# Substitutions in a nanobody against pyridoxamine 5'-phosphate oxidase

The starting design is a 114-residue nanobody (VHH) with no well-defined position on its target, the pyridoxamine 5'-phosphate oxidase of Heliobacterium. All structures and binding outcomes here are computer predictions, not measurements.

Target sequence: MKEAIEFLNAHKTGCFATVENGKPRVRPWAFMLEDGGKFWFCTANNKDVYRQLKENPHMEFTSWEVFTIFRISGEVKFSQDIEMKKKILEENPGLKSLYGANDPVFEIFYLEHGNISFAGKTYEF

Starting design: QVQLVESGGGLVQVGGSLRLSCVVSGSTFSNDDIGWYRQAPGKRREMVADIAFPLVIIYAGSVKGRFTISRDNAKKTSYLQMNNVKPEDTGVYYCRLGEDKSYWGQGTQVTVSS

The two are predicted to dock like this:
């Protein structure tokens, strides 16, 4: 598990899958941070990803390097935690130029339970 | 109405540099994906570079290391810096805004000459 999280932190950019009307949707996306067993992501509330996750919270994120593949999946929960919004923006300065922690369009969500696949091993958390 | 206007195209010598601009109006811009695509004569439009939310930057393999995409949200503008250009970079360059529903500009011609 520690090695999988280390890989994810080194390879934050990947593909993010959602469900829309029973069909898969996928686009490039980025992981934000892991904190306290929660895996955090962000969106804006006017994006398709936000609407899709509100209707169906199931997701999968994958990132990779050459022949090494990381996958994480589960059901997301949205959060209004201002301190976590600040932490996400601080750790991702590019976003800080786009959003403030109090910006009503800025949404954060996390996985607390789900599955990780990494280096031939599967983890349930 | 969303409008995208590309500029900065023209004639450039092999090995030279050119900077394209795309000004967006009628959109908040900051929440949308913004990218650059190109179309050579007789070929399909292809992705060159894209900035996807939340700041995922993707380049086509053929331009990686030579081109740089950027955005200025205050000016609602995206830039494509083209360095060390090659003949195969010749084509019409279009900017694109959005995810599933996309808005496109009219394009700006780039011609690489020896």

Residues are numbered sequentially along each chain, not by an antibody scheme. Each mutant is made from, and compared with, the best design so far, called the reference.

## The CDR1 and CDR2 loops

The first mutant changes binder Asp32 to Asn in CDR1 and Pro54 to Phe in CDR2. Neither original residue has contacts that can be assigned. Predicted binding is reduced. The nanobody still lacks a settled position, so no structural reason can be given.

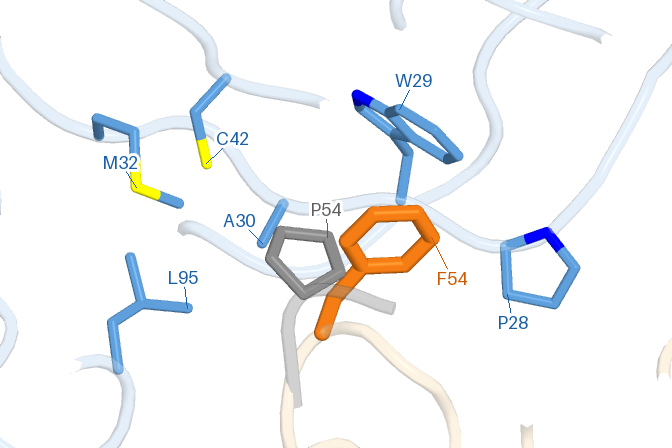
Binder Pro54 to Phe, with the old side chain gray, the new one orange, and target residues including Trp29, Met32 and Leu95 blue. The close-ups each come from a single predicted structure, whose polar contacts are dashed; the discussion ignores those that don't recur across predictions.

Again from the starting design, binder Phe53 to Glu and Leu55 to Phe put a charge and a ring into CDR2. Predicted binding is essentially unchanged. With neither design reliably placed, this says little about either position.

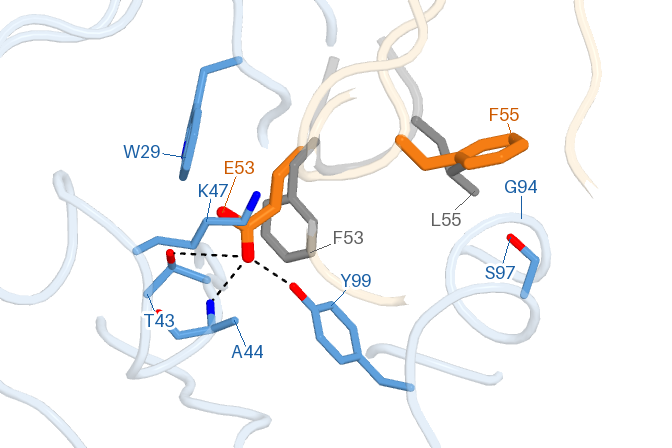
Binder Phe53 to Glu and Leu55 to Phe, with target Trp29, Lys47, Gly94 and Tyr99.

Binder Asn31 to Ser shortens a CDR1 side chain, while Phe53 to Trp enlarges a CDR2 ring, both at positions with no known partners. The modelled interface improves, and this mutant becomes the reference. The nanobody now has a defined site. Its Trp53 lies against target Trp29, Cys42, Thr43, Lys47 and Tyr99 and hydrogen bonds to that tyrosine. Its Ser31 hydrogen bonds to target Asn46 and Tyr99 and makes a backbone hydrogen bond to Lys47. A ring in a pocket with polar bonds alongside plausibly anchors the loops, though the two contributions cannot be separated.

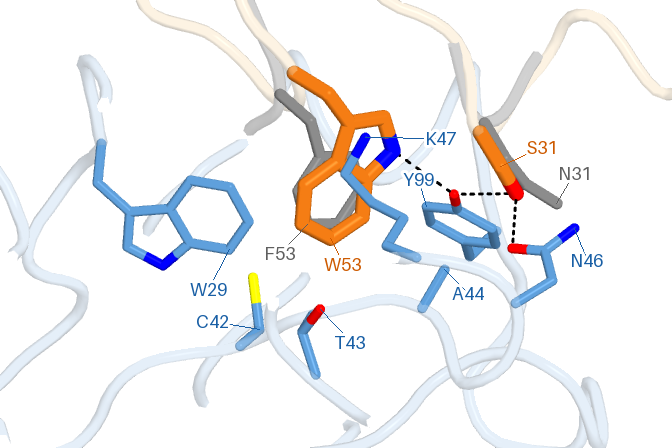
Binder Asn31 to Ser and Phe53 to Trp, with target Trp29, Cys42, Asn46, Lys47 and Tyr99.

Binder Trp53 to Gln replaces that ring with an amide, and Leu55 to Phe enlarges a residue resting on target Gly94. The pair is computed to be unfavorable. The defined placement is lost, possibly because glutamine cannot fill the pocket as a ring does, although Phe55 may also contribute.

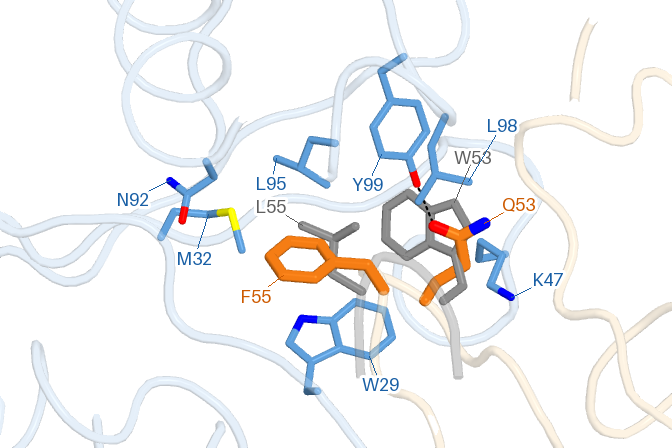
Binder Trp53 to Gln and Leu55 to Phe, with target Trp29, Lys47, Leu95 and Tyr99.

Binder Pro54 to Met is combined with Asp100 to Gln in CDR3. The proline touches target Leu95, and the aspartate forms a salt bridge with target Arg25 while lying near the like-charged Asp48. This mutant underperforms in silico, and its position becomes uncertain. Losing proline's rigidity, the salt bridge or both could account for that.

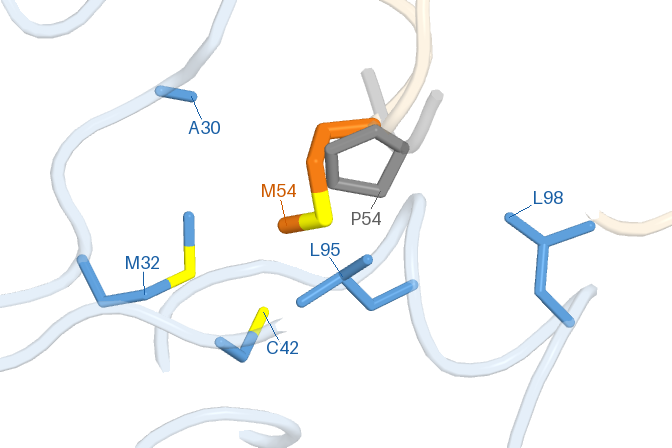
Binder Pro54 to Met, with target Ala30, Met32, Cys42 and Leu95.

## Binder positions 31 and 55 and their surroundings

Binder Ser31 to Thr adds a methyl group to the residue that bonds with target Asn46, Lys47 and Tyr99. The substitution is predicted to be harmless but no advance, so serine stays. Threonine keeps the first two bonds and adds contact with target Ala44 and Val105, while binder Pro54 reaches target Cys42. These gains may be offset by losing the Tyr99 bond and another between binder Asn73 and the backbone of target Ser97.

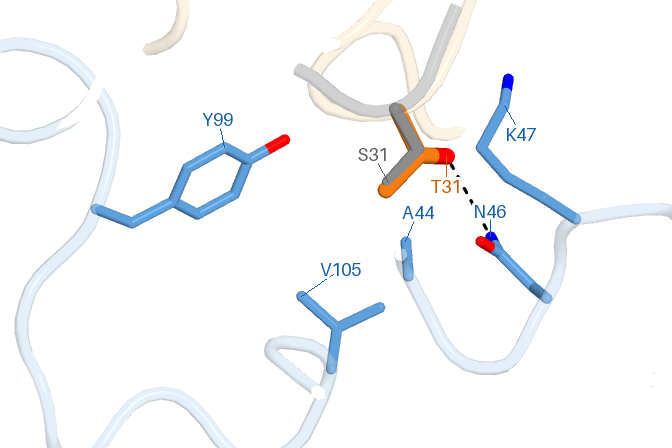
Binder Ser31 to Thr, with target Ala44, Asn46, Lys47, Tyr99 and Val105.

Binder Leu55 to Ile moves the branch point of the side chain on target Gly94. Predicted binding stays about level, and leucine is retained. Isoleucine also reaches target Ala30 and Leu95, but binder Asp33 loses its salt bridge to target Lys47, and binder Asn73 its bond to target Ser97. The gains and losses may cancel.

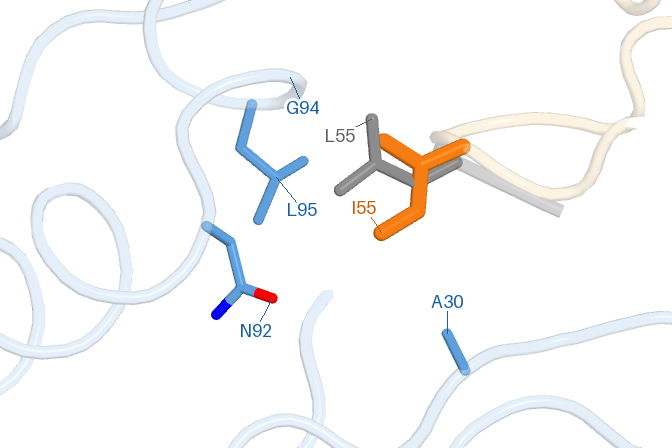
Binder Leu55 to Ile, with target Ala30, Gly94 and Leu95.

Binder Leu55 to His offers the same spot at target Gly94 a polar ring. The modelled interface deteriorates, and the nanobody can no longer be placed reliably. An aliphatic chain probably suits the surface around target Leu95 better.

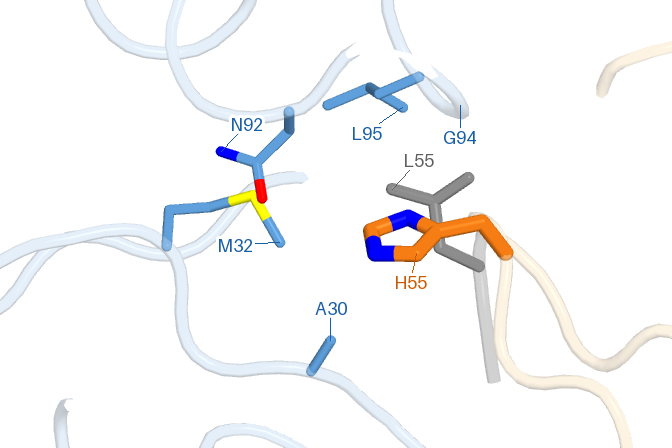
Binder Leu55 to His, with target Met32, Gly94 and Leu95.

Binder Ser31 to Tyr comes with Ile57 to Leu in CDR2. The serine bonds to target Asn46, Lys47 and Tyr99, whereas the isoleucine has no lasting contact. Predicted binding is improved, and both substitutions enter the reference. Binder Tyr31 keeps the backbone bond to target Lys47, lays its ring against Ala44, Tyr99, Asp103 and Val105, and hydrogen bonds to Asp103. Elsewhere, binder Pro54 gains target Cys42 and binder Asn73 loses its bond to target Ser97. Binder Leu57 stays off the target, making tyrosine the likelier cause, though this pair does not isolate it.

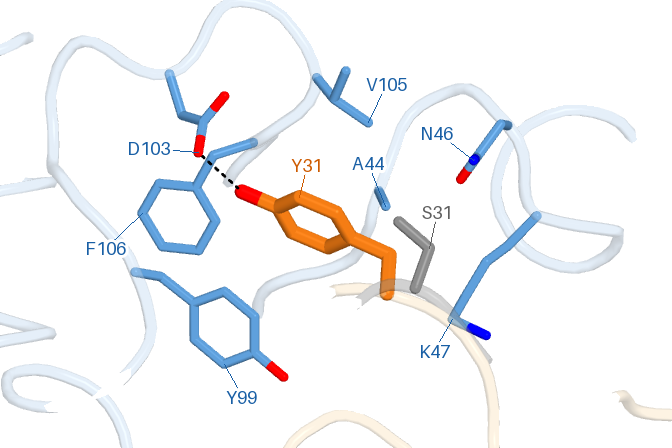
Binder Ser31 to Tyr, with target Ala44, Tyr99, Asp103 and Val105.

## Around target Lys47 and Trp29

Binder Asp33 to Glu lengthens the CDR1 acid that pairs with target Lys47. The substitution is computed to be favorable and is carried forward. Glu33 itself makes no persistent contact. Binder Trp53 now hydrogen bonds to the backbone of target Cys42 instead of to Tyr99, binder Pro54 gains target Ala30 and Met32, and binder Ser30 loses a backbone bond to target Tyr99. Releasing the salt bridge may let CDR2 seat better, but the contacts give no firm explanation.

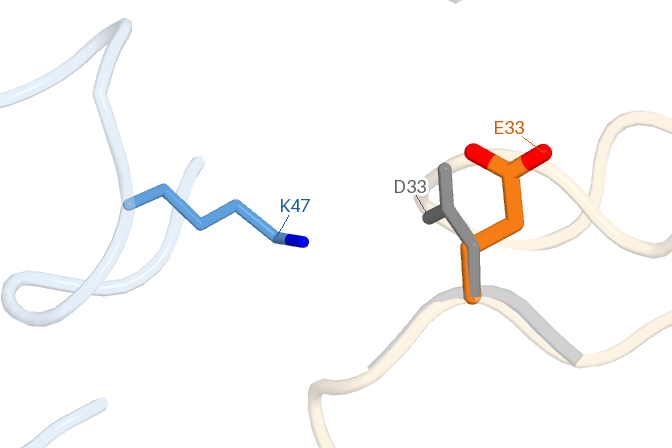
Binder Asp33 to Glu, with target Lys47.

Binder Trp53 to Phe restores the starting residue. By now the tryptophan touches target Trp29, Cys42, Thr43, Ala44, Lys47, Tyr99 and Phe106. The mutant outperforms the reference in silico and replaces it. Phenylalanine gives up target Ala44, Phe106 and the hydrogen bond to Cys42, and binder Pro54 leaves target Met32. These losses do not explain the gain, but a compact, nonpolar ring may fit the pocket more comfortably in this background.

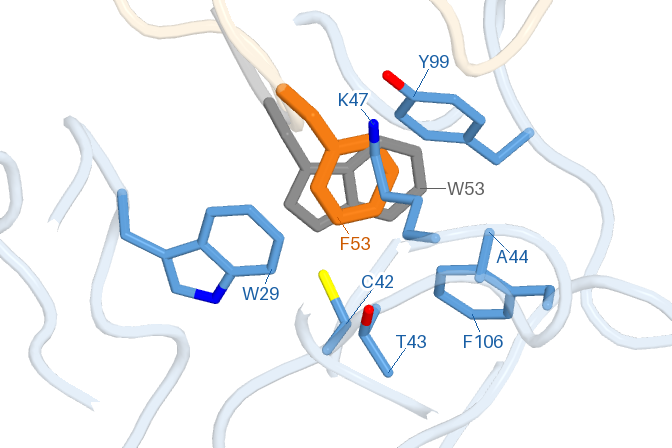
Binder Trp53 to Phe, with target Trp29, Cys42, Thr43, Lys47 and Tyr99.

Binder Ala52 to Tyr and Pro54 to Leu enlarge both neighbors of that ring. The alanine only grazes target Pro28, while the proline meets target Ala30, Cys42 and Leu95 and makes a backbone hydrogen bond to Tyr99. Predicted binding is sharply reduced. The new tyrosine lies on target Pro28, which binder Ile58 no longer touches. The leucine keeps the backbone bond and trades target Leu95 for Trp29 and Met32. Crowding or a less rigid loop may be responsible, and neither substitution can be singled out.

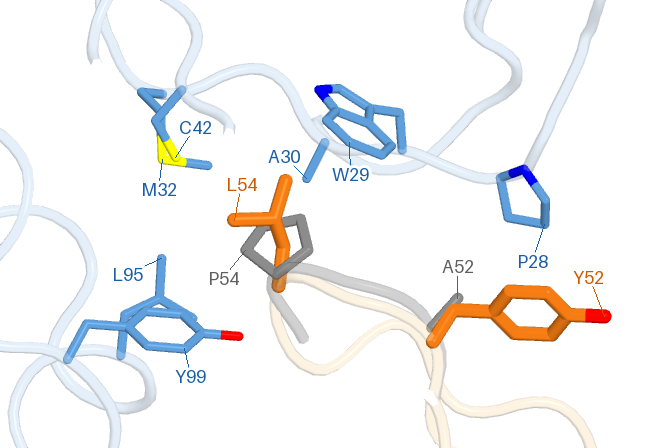
Binder Ala52 to Tyr and Pro54 to Leu, with target Pro28, Trp29, Met32 and Leu95.

Binder Phe53 to Tyr adds a hydroxyl to the ring held among target Trp29, Cys42, Thr43, Lys47 and Tyr99. This is predicted to be very harmful. Tyrosine keeps all those neighbors and even hydrogen bonds to the backbone of target Thr43. The bond probably fails to repay the cost of stripping water from the hydroxyl and making room for it at the ring's tip.

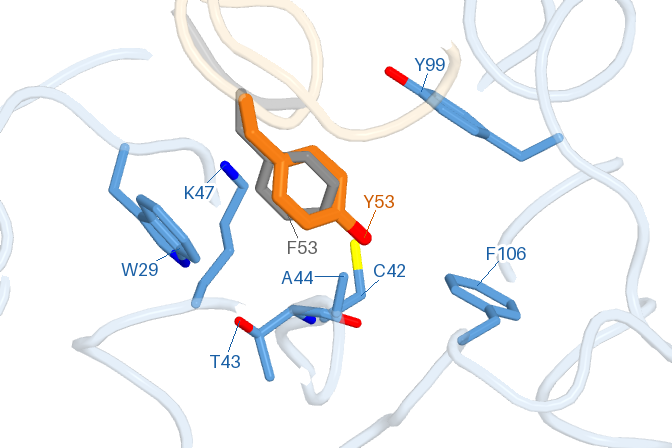
Binder Phe53 to Tyr, with target Trp29, Cys42, Thr43 and Tyr99.

Binder Val56 to Ile extends a CDR2 side chain lying on target Thr13 and Trp29. The modelled interface is about as good as before, and valine remains. Isoleucine adds target Pro28 and Ala30, but binder Ile58 loses Pro28, suggesting that packing is merely redistributed.

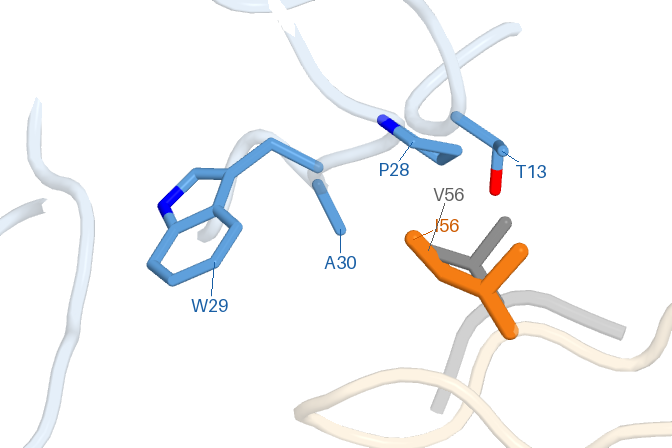
Binder Val56 to Ile, with target Thr13, Pro28, Trp29 and Ala30.

## The target surface from Gly94 to Val105

Binder Tyr31 to Asp puts a short acid in place of the ring that covers target Ala44, Tyr99, Asp103 and Val105. The modelled interface deteriorates greatly. Aspartate keeps the backbone bond to target Lys47 and bonds to Tyr99, but the ring's packing and its bond to Asp103 vanish. Binder Pro54 also loses its bond to target Tyr99, and binder framework residues Arg71 and Asn73 let go of target Leu98. Lost packing is a likely cause, perhaps compounded by negative charge near target Asp103.

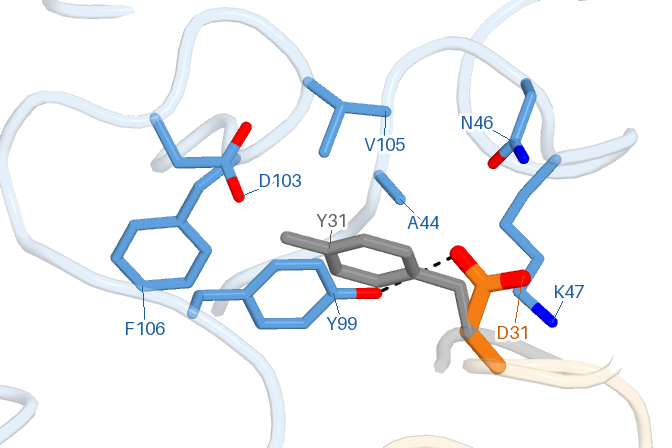
Binder Tyr31 to Asp, with target Ala44, Tyr99, Asp103 and Val105.

Binder Ser30 to Arg and Leu55 to Asp add a charge each to CDR1 and CDR2. The serine just brushes target Tyr99, and the leucine rests on target Gly94, Leu95 and Leu98. Together they are computed to be unfavorable. Arginine lies along target Tyr99 and bonds to the backbone of Leu98, while aspartate keeps both target leucines but loses Gly94. A carboxylate against this greasy patch is a plausible penalty, though the arginine's effect is unknown.

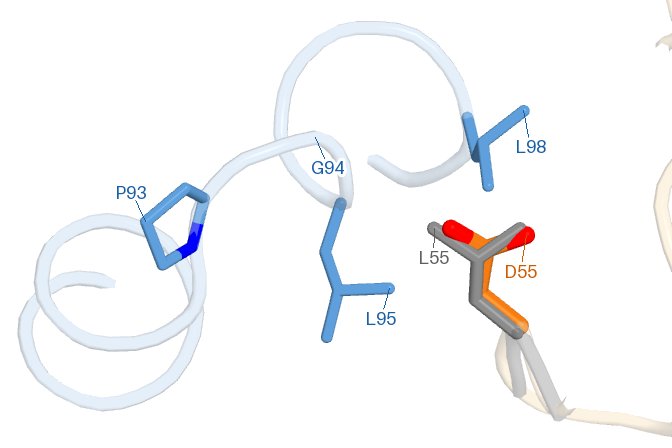
Binder Leu55 to Asp, with target Gly94, Leu95 and Leu98.

Binder Thr28 to Ser, at a CDR1 position in marginal contact with target Asn46, is paired with Leu55 to Ile on that same patch. The mutant underperforms in silico. Serine has no stable partner, isoleucine keeps leucine's neighbors, and binder Asn73 gains packing against target Leu98. Isoleucine's neutrality in an earlier reference hints at a cost from serine, but the background differs and the contacts do not settle it.

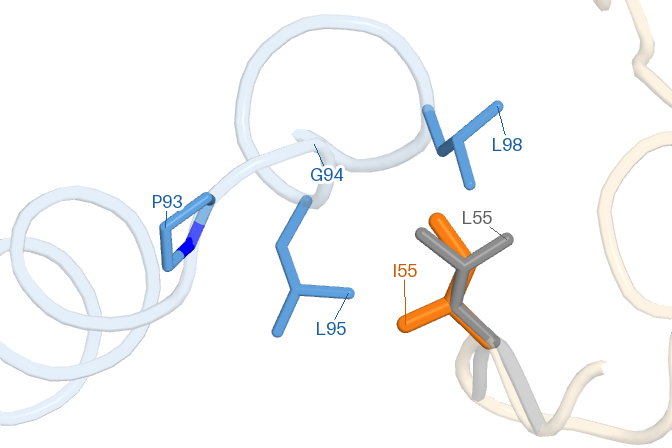
Binder Leu55 to Ile, with target Pro93, Gly94, Leu95 and Leu98.

Binder Tyr31 to Ser is combined with Val56 to Ile. The tyrosine spans target Ala44, Tyr99, Asp103 and Val105, and the valine meets target Thr13 and Trp29. Predicted binding is greatly reduced. Serine bonds to target Asn46 and Lys47 without replacing the ring's packing, and isoleucine adds target Pro28. Bonds from binder Pro54 to target Tyr99 and binder Asn73 to target Leu98 disappear. Since Val56 to Ile alone is neutral in this reference, the missing tyrosine most likely explains the drop.

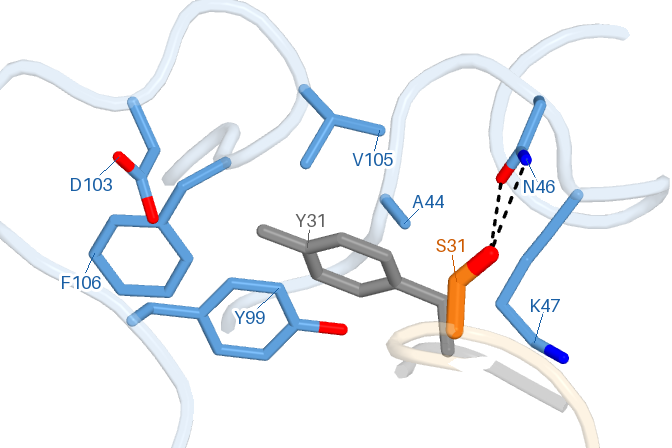
Binder Tyr31 to Ser, with target Asn46, Lys47, Tyr99, Asp103 and Val105.

## The whole interface

The best design overall carries Asn31 to Tyr, Asp33 to Glu and Ile57 to Leu, with position 53 back at phenylalanine. Its predicted binding is greatly improved over the start, and its interface is modelled with confidence.

Final design: QVQLVESGGGLVQVGGSLRLSCVVSGSTFSYDEIGWYRQAPGKRREMVADIAFPLVLIYAGSVKGRFTISRDNAKKTSYLQMNNVKPEDTGVYYCRLGEDKSYWGQGTQVTVSS

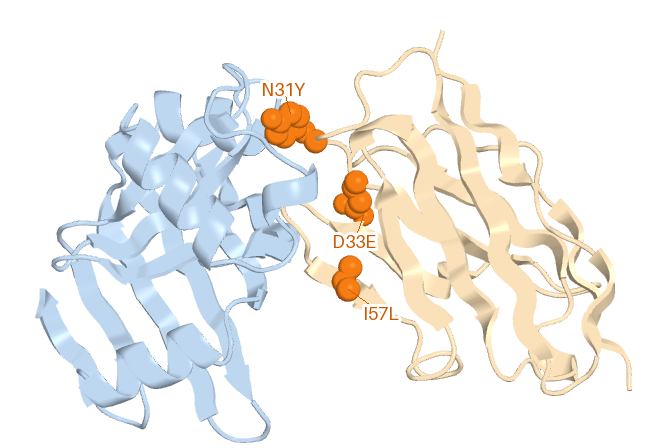
The final complex, with the target pale blue, the binder pale orange and the side chains that differ from the start as orange spheres.

The predictions favor two aromatic anchors on the binder. At position 31 they prefer tyrosine, which covers target Ala44, Tyr99 and Val105 and reaches Asp103 with a hydrogen bond. At position 53, in the pocket by target Trp29 and Cys42, they prefer phenylalanine to tryptophan, and by a wide margin to tyrosine. Phenylalanine is not sufficient alone, since the starting design already has it.

Around these anchors, the favored binder keeps Pro54 and aliphatic side chains at 55 and 56, with Ile58 on target Pro28. Glutamate is preferred to aspartate at 33, apparently for indirect reasons. Binder Glu99 and Asp100 form salt bridges with target Lys47 and Arg25, respectively, and binder Arg71 and Asn73 hold target Leu98, though none of these four is tested alone.

The predictions argue most clearly against a small polar residue in place of binder Tyr31 and a hydroxyl on the ring at 53. They also disfavor histidine at 55 and, on the weaker evidence of paired substitutions, an acid there, extra bulk at 52 and replacement of Pro54. On this target, they reward well-fitted side chains more consistently than added hydrogen bonds or extra contacts.